Mutating a nanobody against an actinomycete DUF3151 protein

The target was a DUF3151 domain-containing protein from Actinomycetes, possibly just one domain of it, and the binder was a 124-residue nanobody.

Target sequence: MESYAYARTGYHRGLDALRRSGWKGHGPVPWEHEPNRGFLRALHALARAAQAIGEQDEYERCTQFLKDSSPAAAQTLG

Starting nanobody: QVQLVESGGGLVQPGGSLRLSCAASGFTIKYYNMAWFRQAPGKEREGVSWLFEKYAYETYVDSVKDRFTISRHNANNTVYLQMNMLKPEDTAIYYCAASEDKGFEEPEEAYDYWGQGTQVTVSS

Backbone model:
């Protein structure tokens, strides 16, 4: 329970940061660009936390979001 | 055929709370970005809170951060704004708005559907 809430916080902060940098909610978030890795790791952690508590729809949303944002990150973080 | 109807406004003392509701018909809020805007007398309408559905992500204008909470109940097709620790400067007409846009669009020009508004008055 707290693990998921912690992952949500990290995810929210990651999206805040992307928006401040100018990301409009579409287009890639390349793993190769080091500043993006905090967000991509937070998104991966949220997917894992959702899976651990049986939130299948959230797990699928996060996993697809990660793949859409950075196939390299999805492969690397596994 | 799309309709947004706000309710829950009223007169409240400083420090009080109100919960605004926005009932949607003609579309399913699950697939839309939803937002609350407000307009104080003599001022331009300003954004208050946004719910970006695609990302399960909500945000707020700084002046209401930690006091207001946007939420939704998909079963009732309704969006809420819980307003706590209300101040006289929160006095305004509050509008619910909806957009099909999939990005993080905050300006009112990005919002296609609007309610008629509900008055919130914070006065001692």
């Amino acid at each position: 329970m707290e693990s998921y809430a912690y992952a949500r916080t990290g995810y929210h902060r990651g999206l805040d940061a992307l928006r401040r940098s100018g990301w409009k909610g579409h287009g890639p978030v390349p793993w190769e660009h080091e500043p993006n890795r905090g967000f991509l790791r937070a998104l991966h952690a949220l997917a894992r936390a959702a899976q651990a508590i049986g939130e299948q729809d959230e797990y699928e949303r996060c996993t697809q979001f990660l793949k859409d944002s950075s196939p390299a990150a999805a492969q690397t973080l596994g | 055929q799309v309709q947004l109807v706000e309710s829950g406004g009223g007169l409240v003392q400083p420090g009080g709370s109100l919960r605004l509701s926005c009932a949607a018909s003609g579309f399913t809020i699950k697939y839309y970005n939803m937002a609350w805007f407000r307009q104080a007398p003599g001022k331009e309408r300003e954004g208050v809170s946004w719910l970006f559905e695609k990302y399960a992500y909500e945000t707020y204008v700084d002046s209401v951060k930690d006091r207001f909470t946007i939420s939704r109940h998909n079963a009732n097709n309704t969006v809420y704004l819980q307003m706590n620790m209300l101040k006289p400067e929160d006095t305004a007409i509050y509008y619910c708005a909806a957009s099909e846009d999939k990005g993080f669009e905050e300006p009112e020009e990005a919002y296609d559907y609007w309610g008629q508004g509900t008055q919130v008055t914070v006065s001692s």

The site comprised two helical stretches of the target, Arg8 to Arg19 and Glu58 to Phe65, and the loop from Trp23 to His26. Numbering runs sequentially along each chain, without an antibody scheme. All structures and outcomes here are a model's predictions, plausible but unverified by experiment. Each mutant was made from, and compared with, the best design so far, called the reference.

1. Tyr55→Arg + Ala56→Pro + Tyr57→Asn + Phe104→Met. In CDR2, Tyr55 had packed against target Trp23, Gly25 and Phe65, Ala56 had hydrogen-bonded through its backbone to Arg8, and Tyr57 had lain along His12, Leu15, Asp16 and Arg19. Phe104, in CDR3, had covered the target's loop. The combination was predicted to be strongly deleterious. No reliable pose emerged, perhaps because three aromatic rings disappeared and proline constrained the backbone.

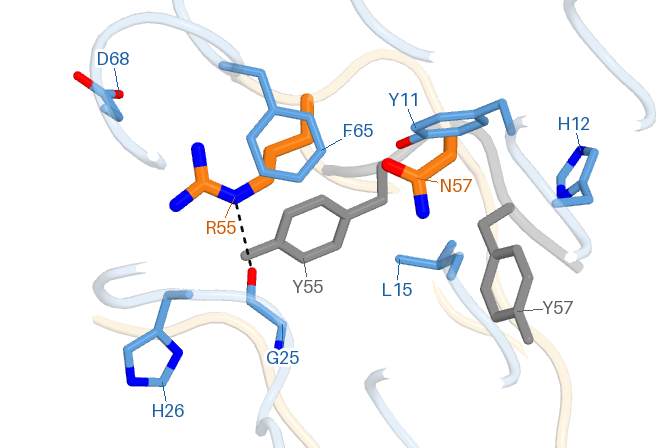
Tyr55→Arg and Tyr57→Asn near target Tyr11, His12, Leu15 and Phe65, with old side chains gray, new ones orange and target residues blue. Here and below, any dashes link polar atoms that lie close in one sampled model; the discussion ignores those that don't recur across predictions.

2. Tyr55→Leu + Ala56→Asn. These residues had faced the target's Trp23–Phe65 patch and Arg8, respectively. The pair was predicted to stabilize the complex and became the reference. Leu55 retained Phe65 and added a backbone hydrogen bond to target Arg61, while Asn56 kept the Arg8 bond and reached target Glu58. The added polar contacts may have outweighed some lost packing.

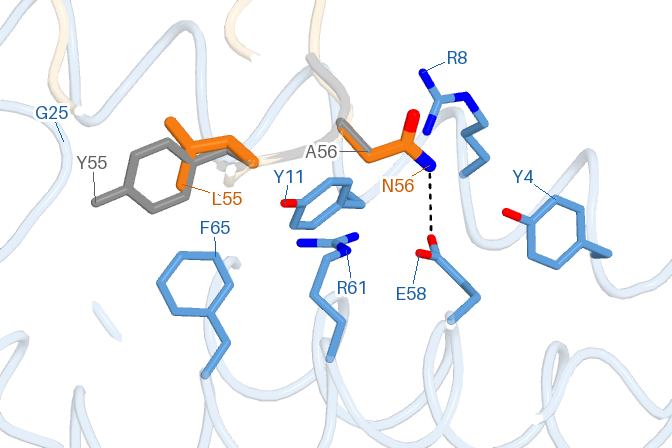
Tyr55→Leu and Ala56→Asn beside target Arg8, Glu58, Arg61 and Phe65.

3. Leu55→Phe + Gly103→Asp + Phe104→Leu + Glu106→Lys. Leu55 had rested on target Phe65, Gly103 had grazed the target's loop, Phe104 had packed against it, and Glu106 had formed a salt bridge with Arg19. By the model, this mutant was much less likely to bind. Phe55 and Asp103 gained loop contacts, but Leu104 lost its packing on target Lys24, and Lys106 put a positive charge beside Arg19, a probable source of repulsion.

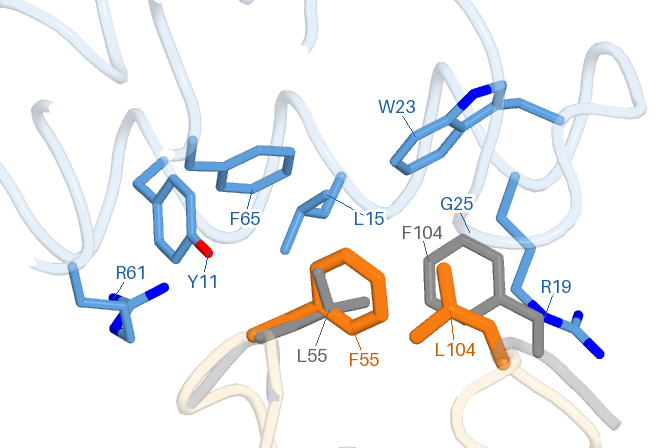
Leu55→Phe and Phe104→Leu near target Arg19, Trp23, Gly25 and Phe65.

4. Lys54→Asp + Tyr57→Asp. Lys54 had only brushed target Arg61, whereas Tyr57 had packed along the first helix and hydrogen-bonded to Asp16 and Arg19. The prediction was a severely destabilized complex, with no dependable pose. A carboxylate at 57 would plausibly repel target Asp16 and cover Leu15 poorly.

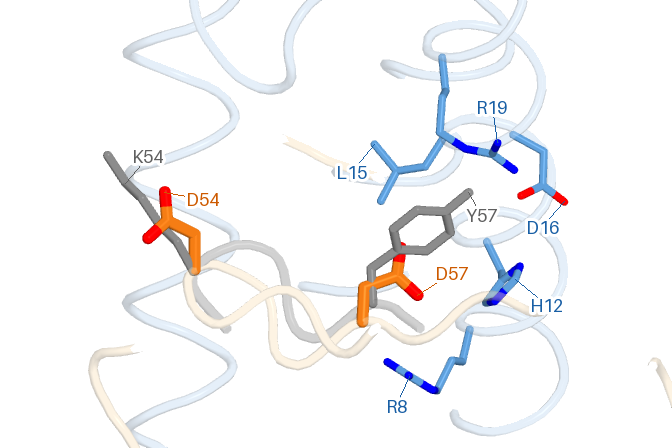
Tyr57→Asp and Lys54→Asp, laid onto the reference pose near target His12, Leu15, Asp16 and Arg19.

5. Ile29→Ser. This CDR1 residue had made no consistent contact with the target. The mutation was predicted to be beneficial, and the mutant became the reference. Ser29 did not engage the target either, and Tyr57 lost its hydrogen bond to target Arg19, so the contacts left the gain unexplained.

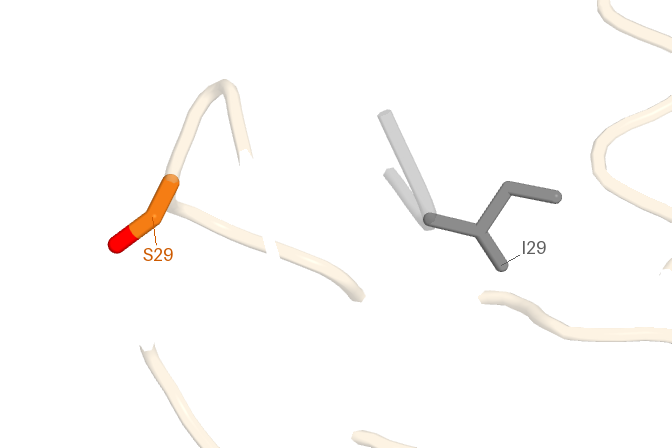
Ile29→Ser in the superposed binders, with no target residue near enough to draw.

6. Ser29→Ile + Leu55→Tyr + Asn56→Gly + Glu106→Pro. Ser29 had lain away from the interface, Leu55 had touched target Trp23 and Phe65, Asn56 had met Arg8, Glu58 and Arg61, and Glu106 had paired with Arg19. Together the mutations were predicted to be highly deleterious, and the model could not place the nanobody confidently. Two restored starting residues and two removed polar side chains, any of which might have contributed.

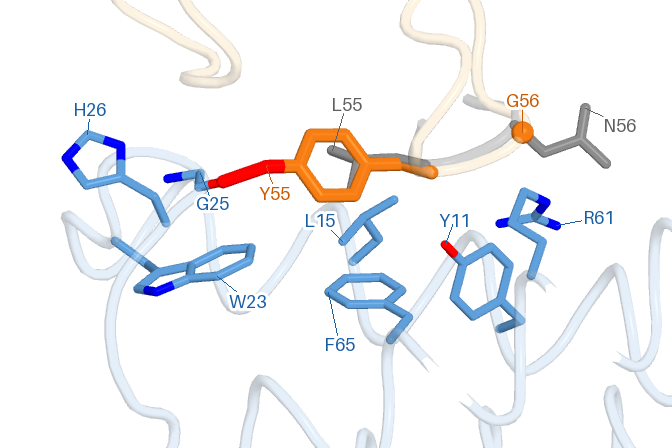
Leu55→Tyr and Asn56→Gly near target Tyr11, Trp23, Arg61 and Phe65.

7. Tyr57→Lys. The tyrosine had packed on target His12, Leu15 and Asp16, also hydrogen-bonding to the last. Binding became far less likely, by the model, and no convincing pose remained. In this background, a flexible lysine apparently could not replace the ring's broad contact with the helix.

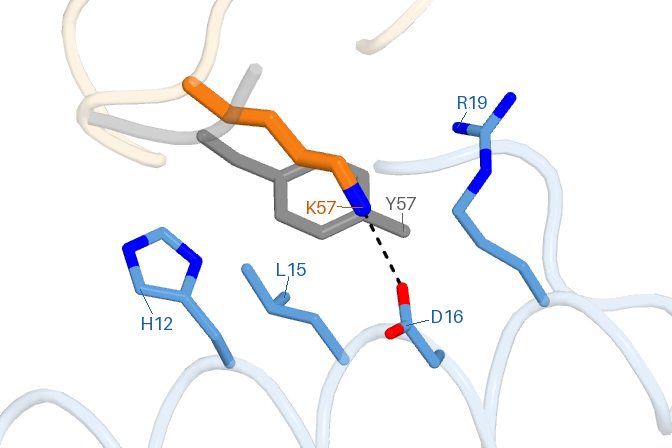
Tyr57→Lys beside target His12, Leu15, Asp16 and Arg19.

8. Met34→Phe + Tyr57→Lys. Met34, in CDR1, had had no steady target contact, and Tyr57 had occupied the same helical surface. The pair was predicted to destabilize the complex greatly. The pose was again uncertain, so Phe34 gave no sign of compensating for the lysine.

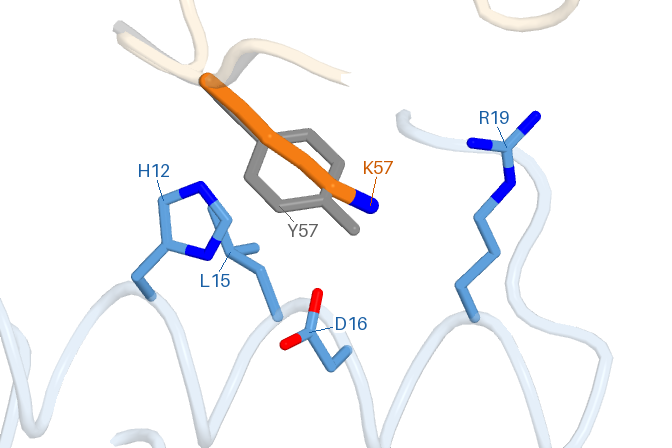
Tyr57→Lys, laid onto the reference pose by target His12, Leu15, Asp16 and Arg19.

9. Lys54→Arg + Asn56→Gly + Lys102→Pro + Glu106→Lys. The backbone of Lys54 had bonded to target Arg61, Asn56 had reached Arg8, Glu58 and Arg61, Lys102 had skimmed His26, and Glu106 had paired with Arg19. A strongly deleterious effect was predicted, without a trustworthy pose. Losing the Asn56 side chain and reversing the charge facing target Arg19 were both possible causes.

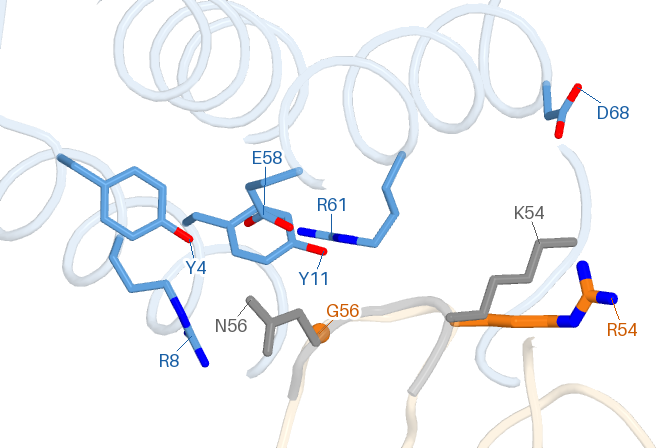
Lys54→Arg and Asn56→Gly, laid onto the reference pose near target Arg8, Glu58 and Arg61.

10. Asn56→Tyr + Glu58→Leu. Asn56 had hydrogen-bonded to target Arg8 and Glu58, while the nanobody's own Glu58 had formed a salt bridge with Arg8 and a backbone bond to His12. The model made this mutant much less likely to bind. Tyr56 packed against target Tyr11, Glu58 and Arg61, and Tyr57 regained Arg19, but Leu55 lost its bond to Arg61. Neither new residue engaged target Arg8, which probably mattered more than the added packing.

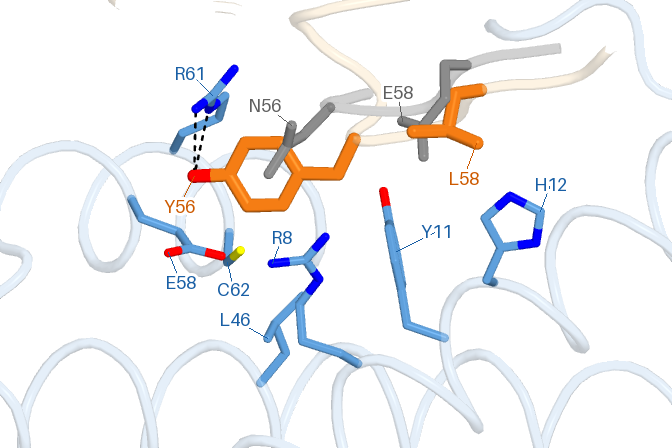
Asn56→Tyr and Glu58→Leu near target Arg8, Tyr11, His12 and Arg61.

11. Tyr57→Lys + Glu58→Lys. Tyr57 had lain along the target's first helix, and nanobody Glu58 had held Arg8 and His12. The complex was predicted to be heavily destabilized. Lys57 packed on target Leu15 and formed a salt bridge with Asp16, but Lys58 found no stable partner. The pose shifted, breaking the backbone bonds from Leu55 to Arg61 and from Asn56 to Arg8. The new salt bridge seemingly could not make up for releasing Arg8.

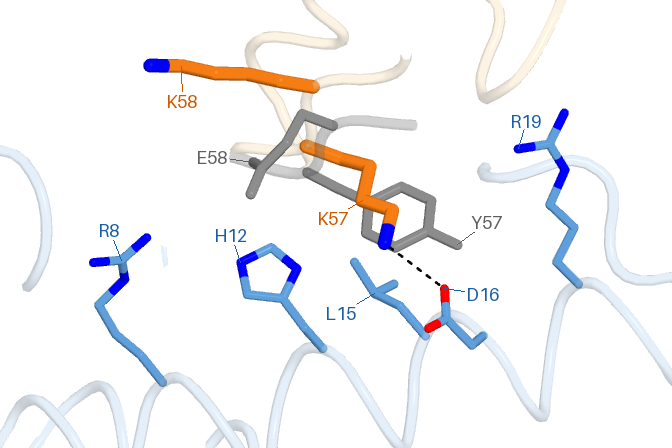
Tyr57→Lys and Glu58→Lys beside target Arg8, His12, Leu15 and Asp16.

12. Lys54→Arg + Asn56→Asp + Tyr57→Lys + Glu58→Lys. Lys54 had bonded to target Arg61, Asn56 to Arg8 and Glu58, Tyr57 to Asp16, and nanobody Glu58 to Arg8 and His12. This set was predicted to be beneficial, and all four mutations entered the reference. Asp56 took over the Arg8 salt bridge and the backbone bond to His12, despite sitting near the like charge of target Glu58. Lys57 paired with Asp16, Arg54 reached the Gly25 backbone, and Phe104 gained Leu15, while Lys58 stayed unengaged. Only Arg54 and Asp56 distinguished this from mutant 11, so together they made the difference, probably by replacing the anchors that nanobody Glu58 had supplied.

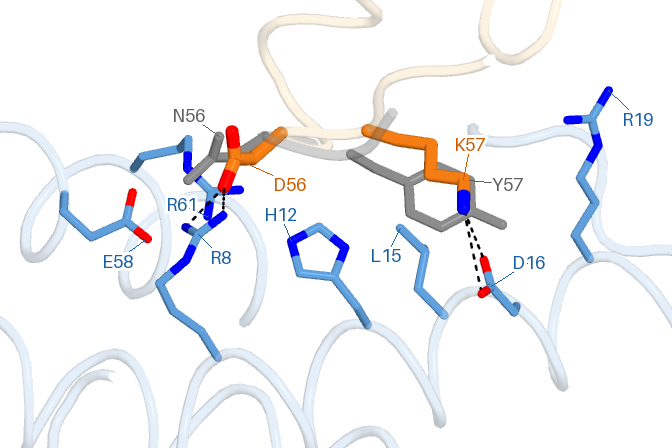
Asn56→Asp and Tyr57→Lys near target Arg8, His12, Asp16 and Glu58.

13. Leu55→Phe + Asp56→Gly + Glu106→Pro + Pro107→Val. Leu55 had packed on target Trp23, Gly25 and Phe65, Asp56 and Glu106 had paired with Arg8 and Arg19, and Pro107 had made no lasting contact. The mutations were predicted to be very deleterious, leaving no credible pose. Removing the acidic partners of both arginines was a likely contributor.

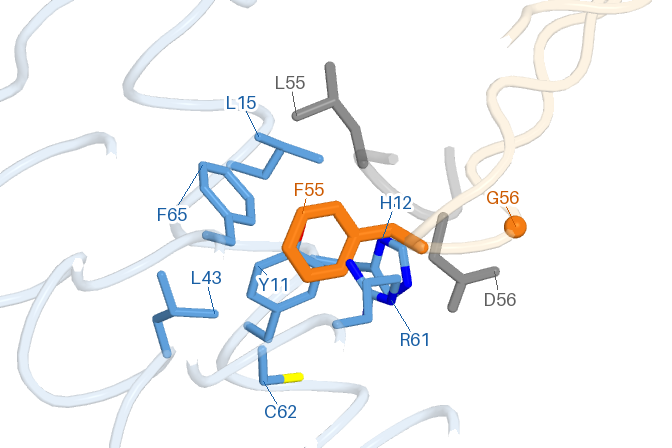
Leu55→Phe and Asp56→Gly, laid onto the reference pose near target Tyr11, His12, Arg61 and Phe65.

14. Phe104→Ala. The ring had packed on target Leu15, Arg19 and Trp23 through Gly25, with a backbone-to-backbone hydrogen bond to Lys24. This mutation alone was predicted to destabilize the complex drastically, and no pose could be assigned with confidence. Alanine could in principle keep the backbone bond, so the lost packing was the probable cause.

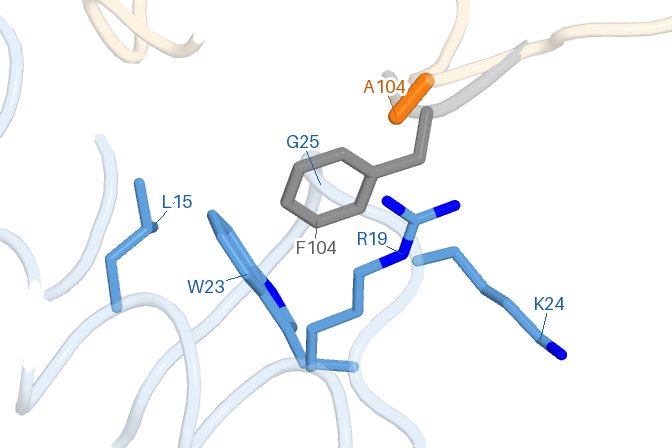
Phe104→Ala, laid onto the reference pose against target Leu15, Arg19, Trp23, Lys24 and Gly25.

15. Leu55→Asp + Phe104→Tyr. Both residues had touched target Trp23 and Gly25, with Leu55 also reaching Phe65. By the model, binding was far less likely, and the placement was unreliable. Burying a carboxylate against aromatic rings was probably costly, although the effect of the tyrosine's hydroxyl could not be separated.

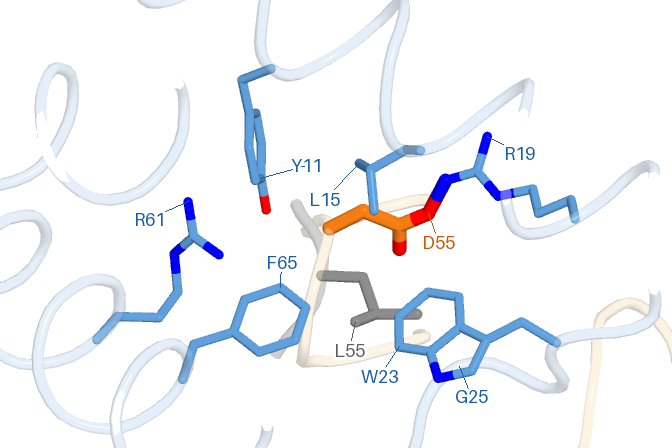
Leu55→Asp near target Tyr11, Trp23, Gly25 and Phe65.

16. Lys57→Arg + Lys102→Pro. Lys57 had packed on target Leu15 and paired with Asp16, while Lys102 had only grazed the target's loop. The predicted effect was strongly deleterious. Arg57 kept the salt bridge but left Leu15, Asp56 stopped packing on His12, and Arg54 gained Phe65. Pro102 remained peripheral. These small changes hardly explained so large a loss, though proline may have strained CDR3.

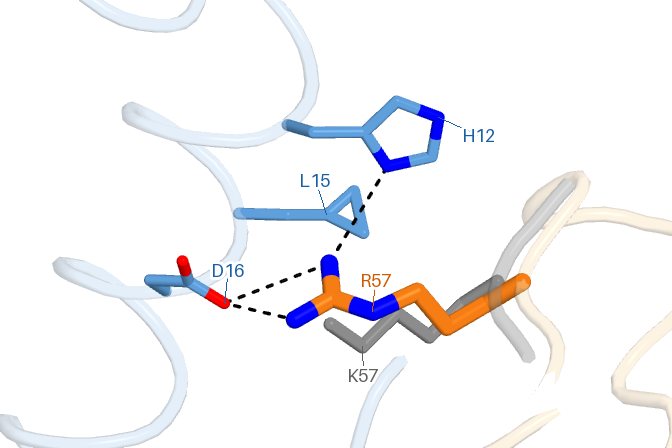
Lys57→Arg beside target His12, Leu15 and Asp16.

17. Asp56→Tyr. The aspartate had engaged target Arg8 and His12, close to the negative charge of target Glu58. Its replacement was predicted to destabilize the complex severely. Tyr56 packed extensively against target Tyr11, Leu46, Glu58, Arg61 and Cys62 and hydrogen-bonded to Arg61, but the Arg8 salt bridge vanished, as did the Arg54 backbone bond to Arg61. As in mutant 10, extra packing apparently could not replace a partner for Arg8.

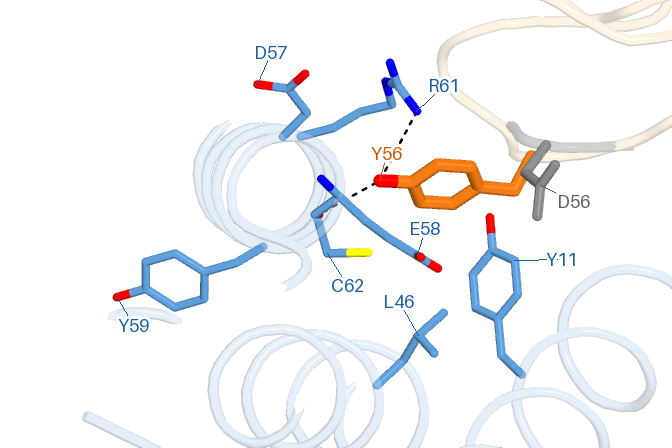
Asp56→Tyr among target Tyr11, Leu46, Glu58, Arg61 and Cys62.

Mutant 12 was the best design overall, carrying Ile29→Ser + Lys54→Arg + Tyr55→Leu + Ala56→Asp + Tyr57→Lys + Glu58→Lys. By the model, it was far more likely to bind than the starting nanobody, and its interface was confidently predicted.

Final nanobody: QVQLVESGGGLVQPGGSLRLSCAASGFTSKYYNMAWFRQAPGKEREGVSWLFERLDKKTYVDSVKDRFTISRHNANNTVYLQMNMLKPEDTAIYYCAASEDKGFEEPEEAYDYWGQGTQVTVSS

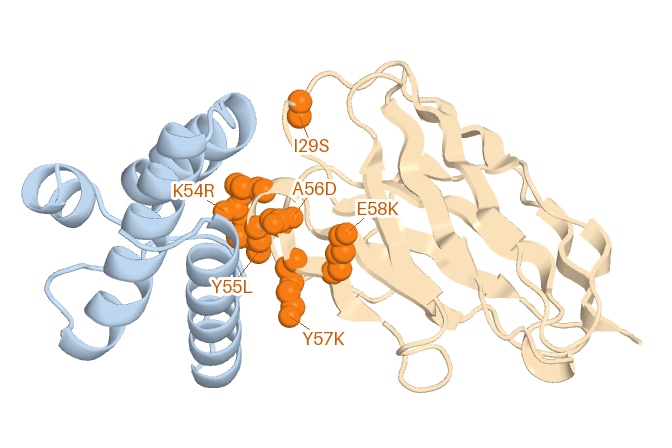
The final complex, with the target pale blue, the nanobody pale orange and side chains differing from the start as orange spheres.

The predictions favored an interface carried by nanobody positions 54 to 57, 104 and 106. The hydrophobic core called for leucine at 55 against target Trp23 and Phe65, and a large side chain, here phenylalanine, at 104 between Leu15 and the target's loop. Around it, they favored complementary charges: an acid for target Arg8, from position 56 or 58, glutamate at 106 for Arg19, and a hydrogen-bond donor at 57 for Asp16. Lysine served there only alongside Arg54, Asp56 and Lys58; otherwise tyrosine was preferred. Serine at 29 helped for no evident reason.

The clearest things to avoid were shrinking Phe104 to alanine and trading the Arg8 partner for bulk. Charge at 55, an acid at 57, glycine at 56, and lysine or proline at 106 also fared poorly in the model, though only in combination with other mutations.